Student: The target is a pyocin activator PrtN family protein from Pseudomonadota, and the site is a largely helical surface bordered by loops.

The target sequence is: MSISLREAFLDAILDGTLGKGLLVTRQEVIALFPGFSENYKKVFLSNSEMSTATHSPTYKKFTQRVSDGIYRVHPQVLVERLSEREQQLAG

The binder is a nanobody that starts as: EVQLLESGGGEVQPGGSLRLSCAASGFTGYIILMSWYRQAPGKQREWVSTIISTGLLLYAESVKGRFTISRDNAKNTLYLQMSSLRAEDTAVYYCAAIYLTRVDSSGRYLKSTLYWGQGTLVTVKP

Modelled complex:
């Protein structure tokens, strides 16, 4: 099974393992996804951060920094991930 | 079976107000979040607002200060109070919910499921 960190991350939130209040920490990403490189995990939330001018999510940009090392996930990306999973099951 | 039914749409003058309702029935699990989306003719569905299970409220920038999302847990009803309405707010408004439910009888696997309502039309006259 080969999934991206993005998919594994969003699925963990949808499974209730992570993201109470849609808040996630850098330390949580580093700790919870052992199949990915440490450097990638360290920067995943910040590299996924939405534009501060629009705060509108895209496929790649869907977090908002709340404080150092703490990010909120935009709720729209969870809806999009569930839609993707439904398409995969229907295929 | 979860069902979501929106109401409260209608025609309004610019600057006017409306309150939308979304009645949820058939609840079978833990609600992660409930949201309002809208879709204007010829456009993609756009996120408007979300309330999450902790009570946190989130809004699109285009509606901040004008729209208020709330939920009555006793009635399982989601609300959107809209004020200072503008022509660009004209759209069909949809309620959405993400529920976390058990996938099998063992409880070993959990599944998030997305539900949509039918929509309620809001028209703001030019």
């Amino acid at each position: 099974m080969s999934i991206s960190l993005r998919e594994a991350f969003l699925d963990a939130i949808l499974d209730g393992t992570l993201g109470k209040g849609l808040l996630v920490t850098r330390q949580e990403v580093i700790a919870l996804f052992p199949g990915f490189s440490e450097n990638y995990k360290k920067v995943f939330l910040s590299n996924s951060e939405m534009s501060t001018a629009t705060h509108s999510p895209t496929y790649k940009k869907f977090t908002q920094r709340v404080s150092d090392g703490i990010y909120r996930v935009h709720p729209q990306v969870l809806v999009e991930r569930l839609s993707e999973r439904e398409q995969q099951l229907a295929g | 079976e979860v069902q979501l039914l929106e109401s409260g749409g209608g025609e309004v003058q610019p600057g006017g107000s409306l309150r939308l309702s979304c009645a949820a029935s058939g609840f079978t699990g833990y609600i992660i979040l409930m949201s309002w989306y809208r879709q204007a003719p010829g456009k993609q569905r756009e996120w408007v607002s979300t309330i999450i299970s902790t009570g946190l409220l989130l809004y699109a920038e285009s509606v901040k200060g004008r729209f208020t999302i709330s939920r009555d847990n006793a009635k399982n009803t989601l609300y959107l109070q809209m004020s200072s309405l503008r022509a660009e707010d004209t759209a069909v408004y949809y309620c959405a919910a993400i529920y976390l439910t058990r996938v099998d009888s063992s409880g070993r696997y959990l599944k998030s499921t997305l539900y949509w309502g039918q929509g309620t039309l809001v028209t703001v006259k030019p």

How do they meet?

Tutor: All structures and binding changes here are computed predictions, not experimental observations. Numbering runs sequentially along each chain, not by an antibody scheme.

In the binder's CDR3 loop, Ile98, Ser112 and Leu114 cover a hydrophobic patch of target Leu14, Leu78, Val79 and Leu82. Leu33 in CDR1, Thr50 and Leu58 in CDR2, and framework Trp47 gather around target Pro75.

Student: What happens with binder Ile52 to Val and Ile98 to Ala?

Tutor: The modelled interaction gets much weaker, so the start remains the running best. Before the swaps, Ile52 in CDR2 rests against target Gly21 and Leu22, and Ile98 against Leu78, Val79 and Leu82. The variant cannot be placed reliably, so its contacts are unknown. Both swaps remove hydrophobic bulk, which may leave gaps, but their effects cannot be separated.

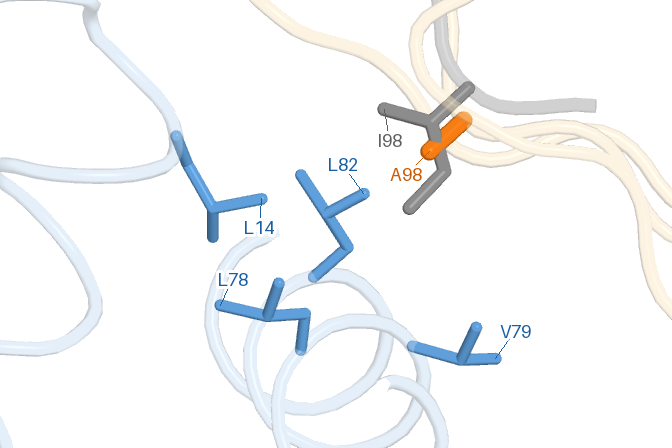
Binder Ile98 to Ala is shown by target Leu14, Leu78, Val79 and Leu82, with the old side chain gray, the new one orange and target residues blue. Throughout, dashed lines are the polar contacts of just the one model drawn; the text goes by what most predictions agree on, which may be fewer bonds.

Student: How about Leu33 to Lys with Leu56 to Glu?

Tutor: That pair makes the modelled interaction far weaker. Leu33 originally meets target Pro75, and Leu56 in CDR2 lies along target Arg72. Glutamate could in principle pair with that arginine, but no trustworthy arrangement emerges. Burying lysine's charge beside proline is one plausible cost.

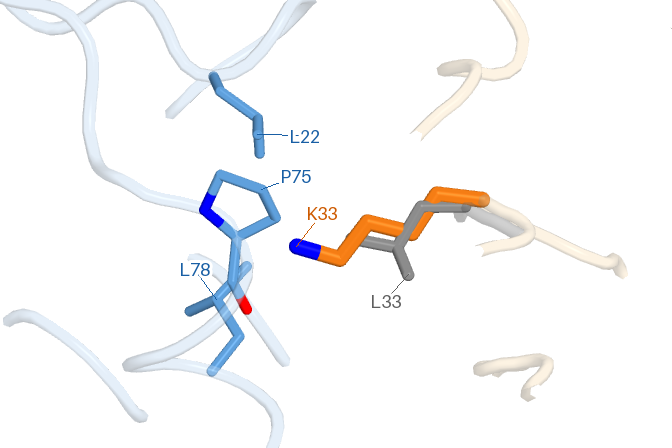
Binder Leu33 to Lys is laid onto the earlier design's pose, near target Leu22, Pro75 and Leu78.

Student: And Thr54 to Asp with Ser112 to Ala?

Tutor: The modelled interaction gets weaker. In the running best, Thr54 in CDR2 contacts target Lys20, while Ser112 sits against target Leu14 and Leu82 and hydrogen-bonds to the Leu14 backbone. Alanine lacks the hydroxyl for that bond, which may matter, though the variant's placement is uncertain and the aspartate could contribute.

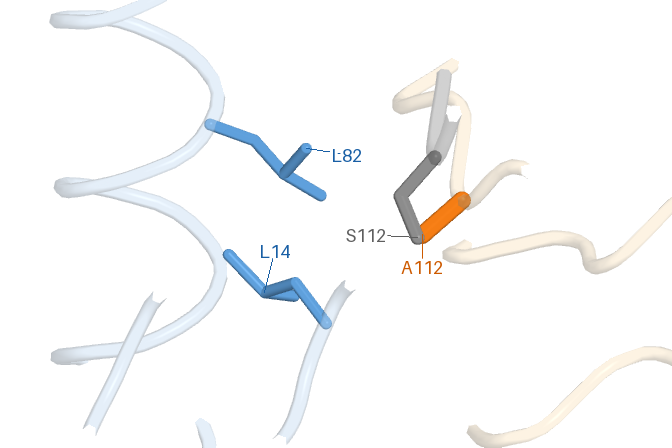
Binder Ser112 to Ala appears beside target Leu14 and Leu82.

Student: What about Ile32 to Leu, Leu58 to Tyr and Lys111 to Arg?

Tutor: The modelled interaction gets stronger, and all three swaps enter the running best. Tyr58 keeps leucine's contacts with target Arg72 and Pro75, perhaps offering them a broader surface. Residue 32 in CDR1 still grazes target Leu14 and now also Leu78, while residue 111 in CDR3 has no lasting contact either way. Elsewhere, binder Tyr109 gains a hydrogen bond with target Asp15, backbone to backbone. No single swap can take the credit.

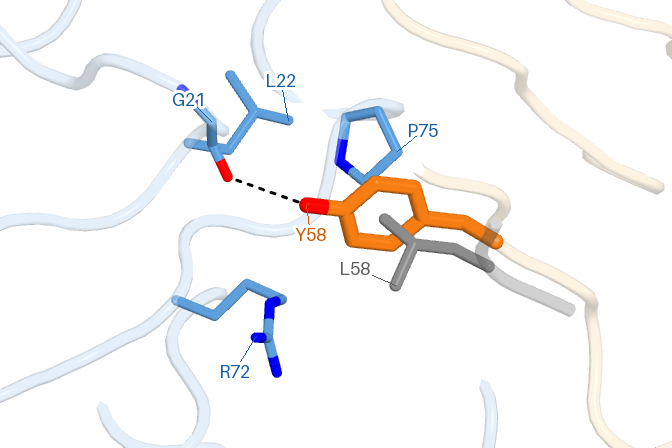
Binder Leu58 to Tyr is shown with target Gly21, Leu22, Arg72 and Pro75.

Student: From there, what do Tyr58 to Trp, Ile98 to Phe and Leu114 to Gln do?

Tutor: They leave the modelled interaction much weaker. Beforehand, Ile98 reaches target Leu14, Leu78, Val79 and Leu82, and Leu114 covers Val79 and Leu82 while its backbone hydrogen-bonds to target Glu86. There is no dependable model of the new complex. Larger rings may crowd the interface, and polar glutamine may suit the hydrophobic patch poorly.

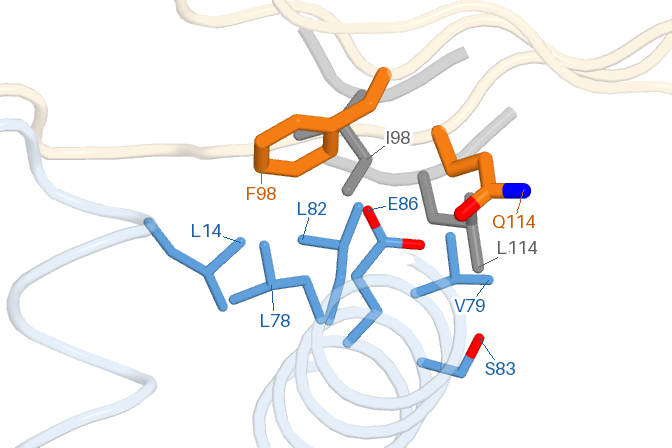
Binder Ile98 to Phe and Leu114 to Gln appear with target Leu14, Leu78, Val79, Leu82, Ser83 and Glu86.

Student: How do Ile52 to Val, Leu56 to Asn and Leu114 to Asn fare?

Tutor: The modelled interaction is again far weaker. In the running best, Ile52 meets target Gly21 and Leu22, Leu56 only skims Gly21 and Arg72, and Leu114 lies over Val79 and Leu82. The new contacts cannot be read with confidence. Both polar replacements at 114 accompany large losses, suggesting a need for hydrophobicity, but neither comes alone.

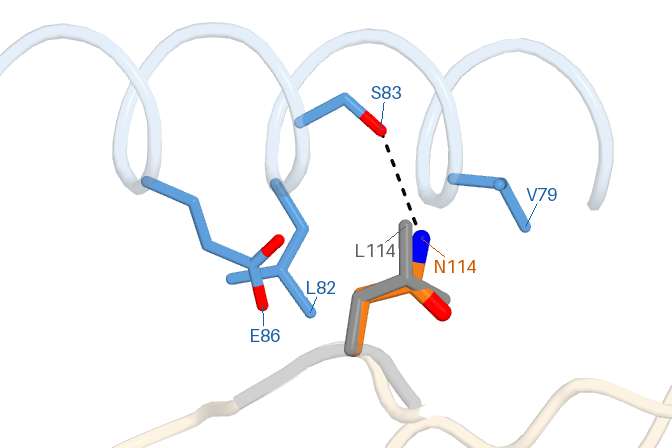
Binder Leu114 to Asn is drawn with target Val79, Leu82, Ser83 and Glu86.

Student: What about Leu100 to Gln by itself?

Tutor: This makes the modelled interaction stronger, and Gln100 joins the running best. Leucine at this CDR3 position brushes target Leu14; glutamine brushes both Ile13 and Leu14. The backbone hydrogen bond with target Asp15 passes from binder Tyr109 to Leu110. Tyr109 settles against target Thr17 and Leu110 against Gly16, while Ile98 loses target Leu14. Glutamine may suit this peripheral spot and let the loop seat differently.

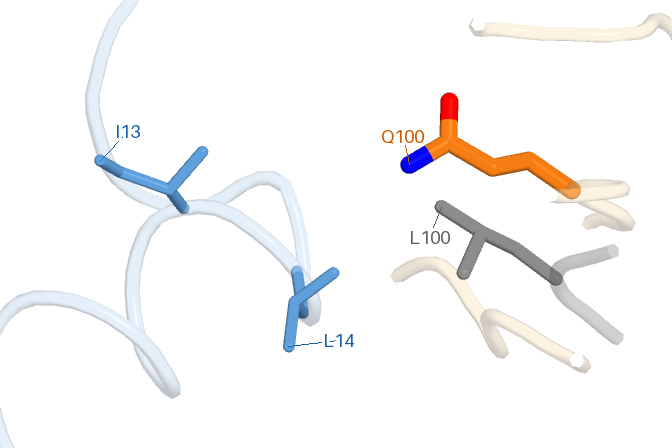
Binder Leu100 to Gln is shown near target Ile13 and Leu14.

Student: And Ile98 to Tyr, Tyr109 to Lys and Leu110 to Tyr?

Tutor: A much weaker modelled interaction results. The swaps alter the residues facing target Leu78, Val79 and Leu82 and the stretch from Asp15 to Thr17, and no convincing placement remains. A bulky tyrosine with a polar tip may fit poorly at 98, though the other swaps could also unsettle CDR3.

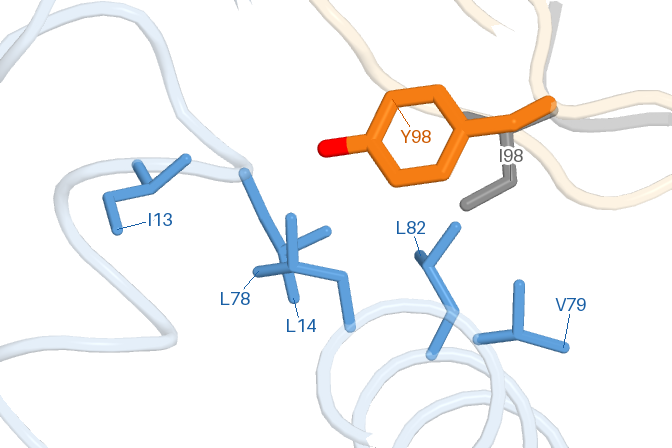
Binder Ile98 to Tyr appears among target Ile13, Leu14, Leu78, Val79 and Leu82.

Student: What comes of Ile52 to Leu with Ser112 to Gly?

Tutor: The modelled interaction weakens sharply. Residue 52 contacts target Leu22 and Pro75 both before and after. Gly112 hydrogen-bonds to target Leu14 through its backbone but loses serine's close fit against Leu14 and Leu82. Binder Gln100 gains a bond to the Leu14 backbone, yet Tyr109 and Leu110 lose their contacts with target Thr17 and Gly16. Glycine may loosen the loop, although leucine's different shape could also cost something.

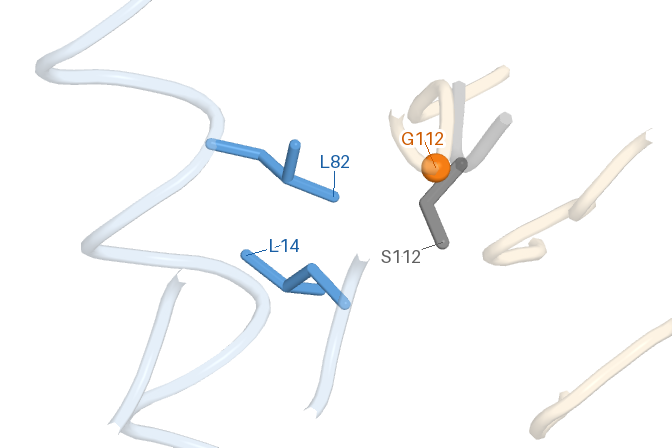
Binder Ser112 to Gly is drawn beside target Leu14 and Leu82.

Student: How about Thr50 to Tyr, Tyr59 to Glu and Ile98 to Phe?

Tutor: The modelled interaction gets much weaker. Tyr50 extends threonine's contact with target Pro75 to His74 and Gln76, hydrogen-bonding to the latter, and Phe98 adds target Leu14. However, Glu59 in CDR2 loses tyrosine's faint touch on target His55, and binder Tyr37, Ile52 and Glu61 lose contact with target Val79, Pro75 and His55, respectively. The large rings may win contacts by displacing their neighbours.

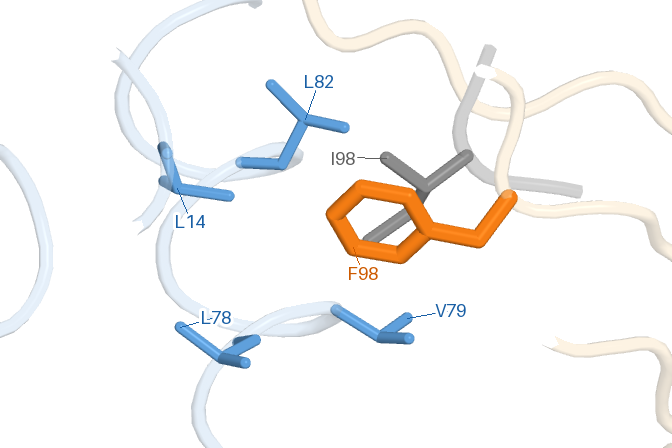
Binder Ile98 to Phe is shown with target Leu14, Leu78, Val79 and Leu82.

Student: What about Tyr109 to Arg with Ser112 to Phe?

Tutor: Together they weaken the modelled interaction. Tyr109 rests on target Thr17, whereas Arg109 only grazes Asp15 and Thr17. Phe112 contacts target Leu14 and bonds with it backbone to backbone, but loses Leu82. Binder Leu110 also loses its bond with target Asp15 and its contact with Gly16, so the ring may be nudging the loop away.

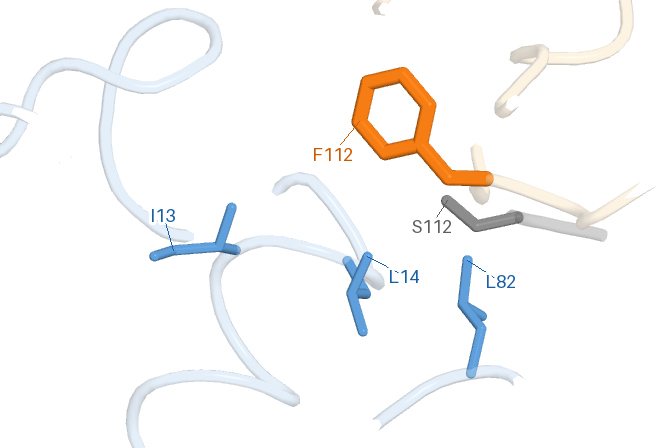
Binder Ser112 to Phe appears near target Ile13, Leu14 and Leu82.

Student: And Ser112 to Ala alone?

Tutor: The modelled interaction comes out weaker. Alanine still sits against target Leu14 and Leu82 but lacks the hydrogen bond to the Leu14 backbone. Binder Gln100 picks up such a bond, while binder Arg111 comes near the like charge of target Arg85. This isolated swap favors serine, probably for its small, hydrogen-bonding side chain.

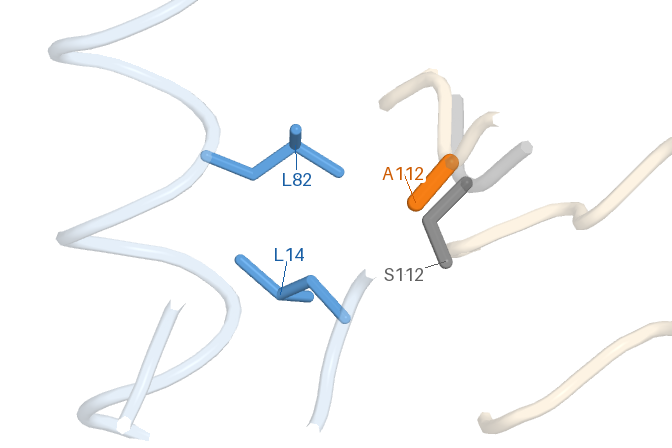
Binder Ser112 to Ala is shown against target Leu14 and Leu82.

Student: What does Thr113 to Ser do?

Tutor: The modelled interaction is essentially unchanged, and the running best keeps threonine. Either residue at this CDR3 position only skims target Leu82, so the methyl group seems to contribute little.

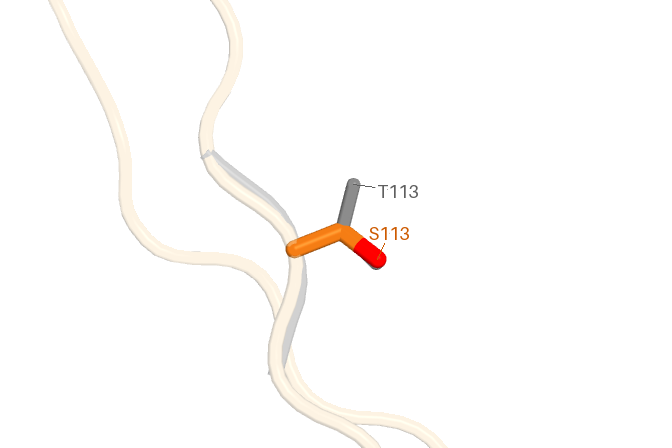
Binder Thr113 to Ser is shown with no target residue close enough to draw.

Student: How about Ile52 to Thr with Tyr109 to Arg?

Tutor: The modelled interaction grows stronger, making this variant the running best. Thr52 keeps target Leu22 but gives up Pro75. Arg109 lies against target Thr17 as tyrosine does, and binder Leu110 adds close contact with target Asp15. Threonine retains isoleucine's branching, and arginine might complement the nearby aspartate, but no salt bridge appears. The contacts do not clearly explain the gain.

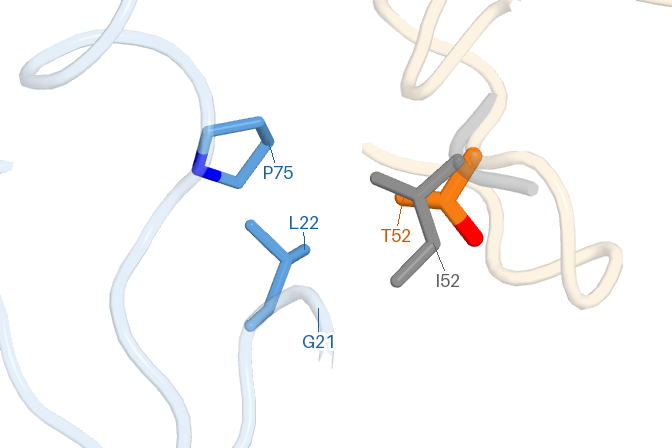
Binder Ile52 to Thr is drawn with target Gly21, Leu22 and Pro75.

Student: What happens with Leu32 to His?

Tutor: The modelled interaction becomes far weaker. Both side chains contact target Gly21, but binder Thr52 loses target Leu22 and Trp47 loses target Ser56. Binder Glu61 gains a backbone hydrogen bond to Ser56, and Trp116 meets target Val79. A rigid, more polar ring may shift how the binder sits, though these changes hardly account for so large a loss.

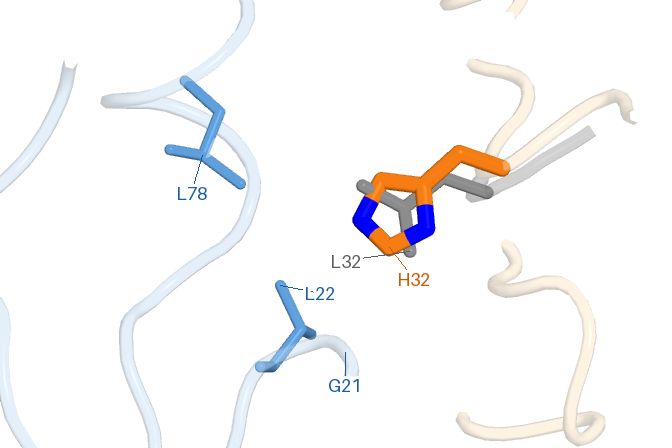
Binder Leu32 to His appears beside target Gly21, Leu22 and Leu78.

Student: And Tyr58 to Ser, Thr113 to His and Leu114 to Met?

Tutor: The modelled interaction gets much weaker. In the running best, Tyr58 leans on target His74 and Pro75, Thr113 brushes Leu82, and Leu114 covers Val79, Leu82 and Ser83. The variant's position on the target is unresolved. Losing the aromatic ring or leucine's branched shape could each contribute, as could the added histidine.

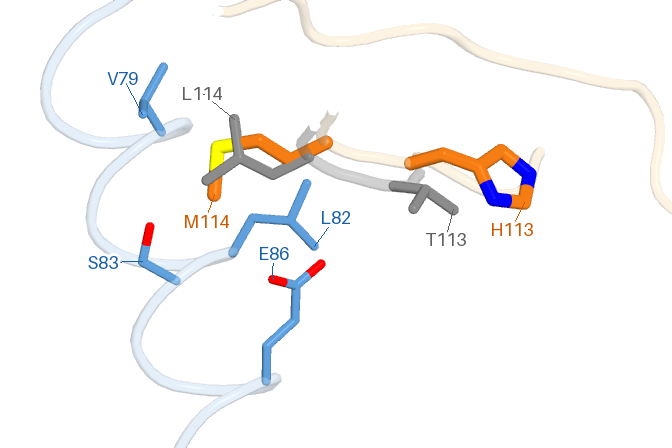
Binder Leu114 to Met and Thr113 to His are shown with target Val79, Leu82, Ser83 and Glu86.

Student: Which design is best overall?

Tutor: The one carrying Ile32 to Leu, Ile52 to Thr, Leu58 to Tyr, Leu100 to Gln, Tyr109 to Arg and Lys111 to Arg. Its modelled interaction is much stronger than the start's, and its interface is confidently predicted.

Its sequence is: EVQLLESGGGEVQPGGSLRLSCAASGFTGYILLMSWYRQAPGKQREWVSTITSTGLLYYAESVKGRFTISRDNAKNTLYLQMSSLRAEDTAVYYCAAIYQTRVDSSGRRLRSTLYWGQGTLVTVKP

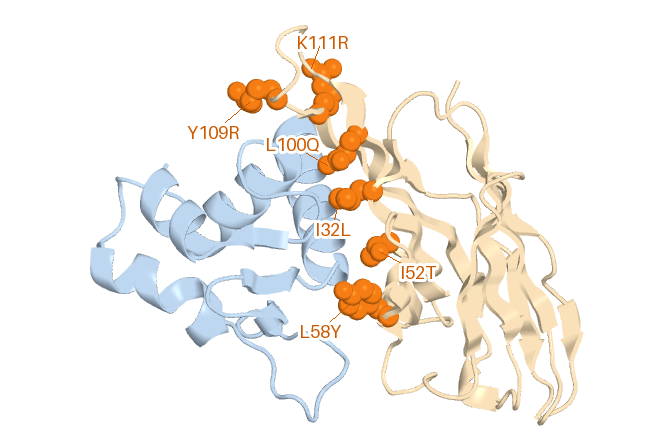
The whole final complex has the target in pale blue and the binder in pale orange, with side chains that differ from the start as orange spheres.

Student: So what does this target want from a binder?

Tutor: The predictions favor branched hydrophobic side chains, binder Ile98 and Leu114, over the target helix bearing Leu78, Val79 and Leu82. Around target Pro75, they favor keeping binder Leu33, Trp47 and Thr50, with Tyr58 alongside. These preferences rest on contacts and combined swaps.

Single swaps give firmer support for Ser112, whose hydroxyl reaches the target Leu14 backbone, for leucine over histidine at 32, and for glutamine over leucine at 100. Polar Thr52 and Arg109 work as a pair, and the backbone of binder Leu110 holds CDR3 against target Asp15.

The predictions discourage variants that put alanine or an aromatic ring at 98, a polar amide at 114 or lysine at 33, or that remove the hydroxyl at 112. They appear to favor a close fit over extra bulk, even when that bulk adds contacts.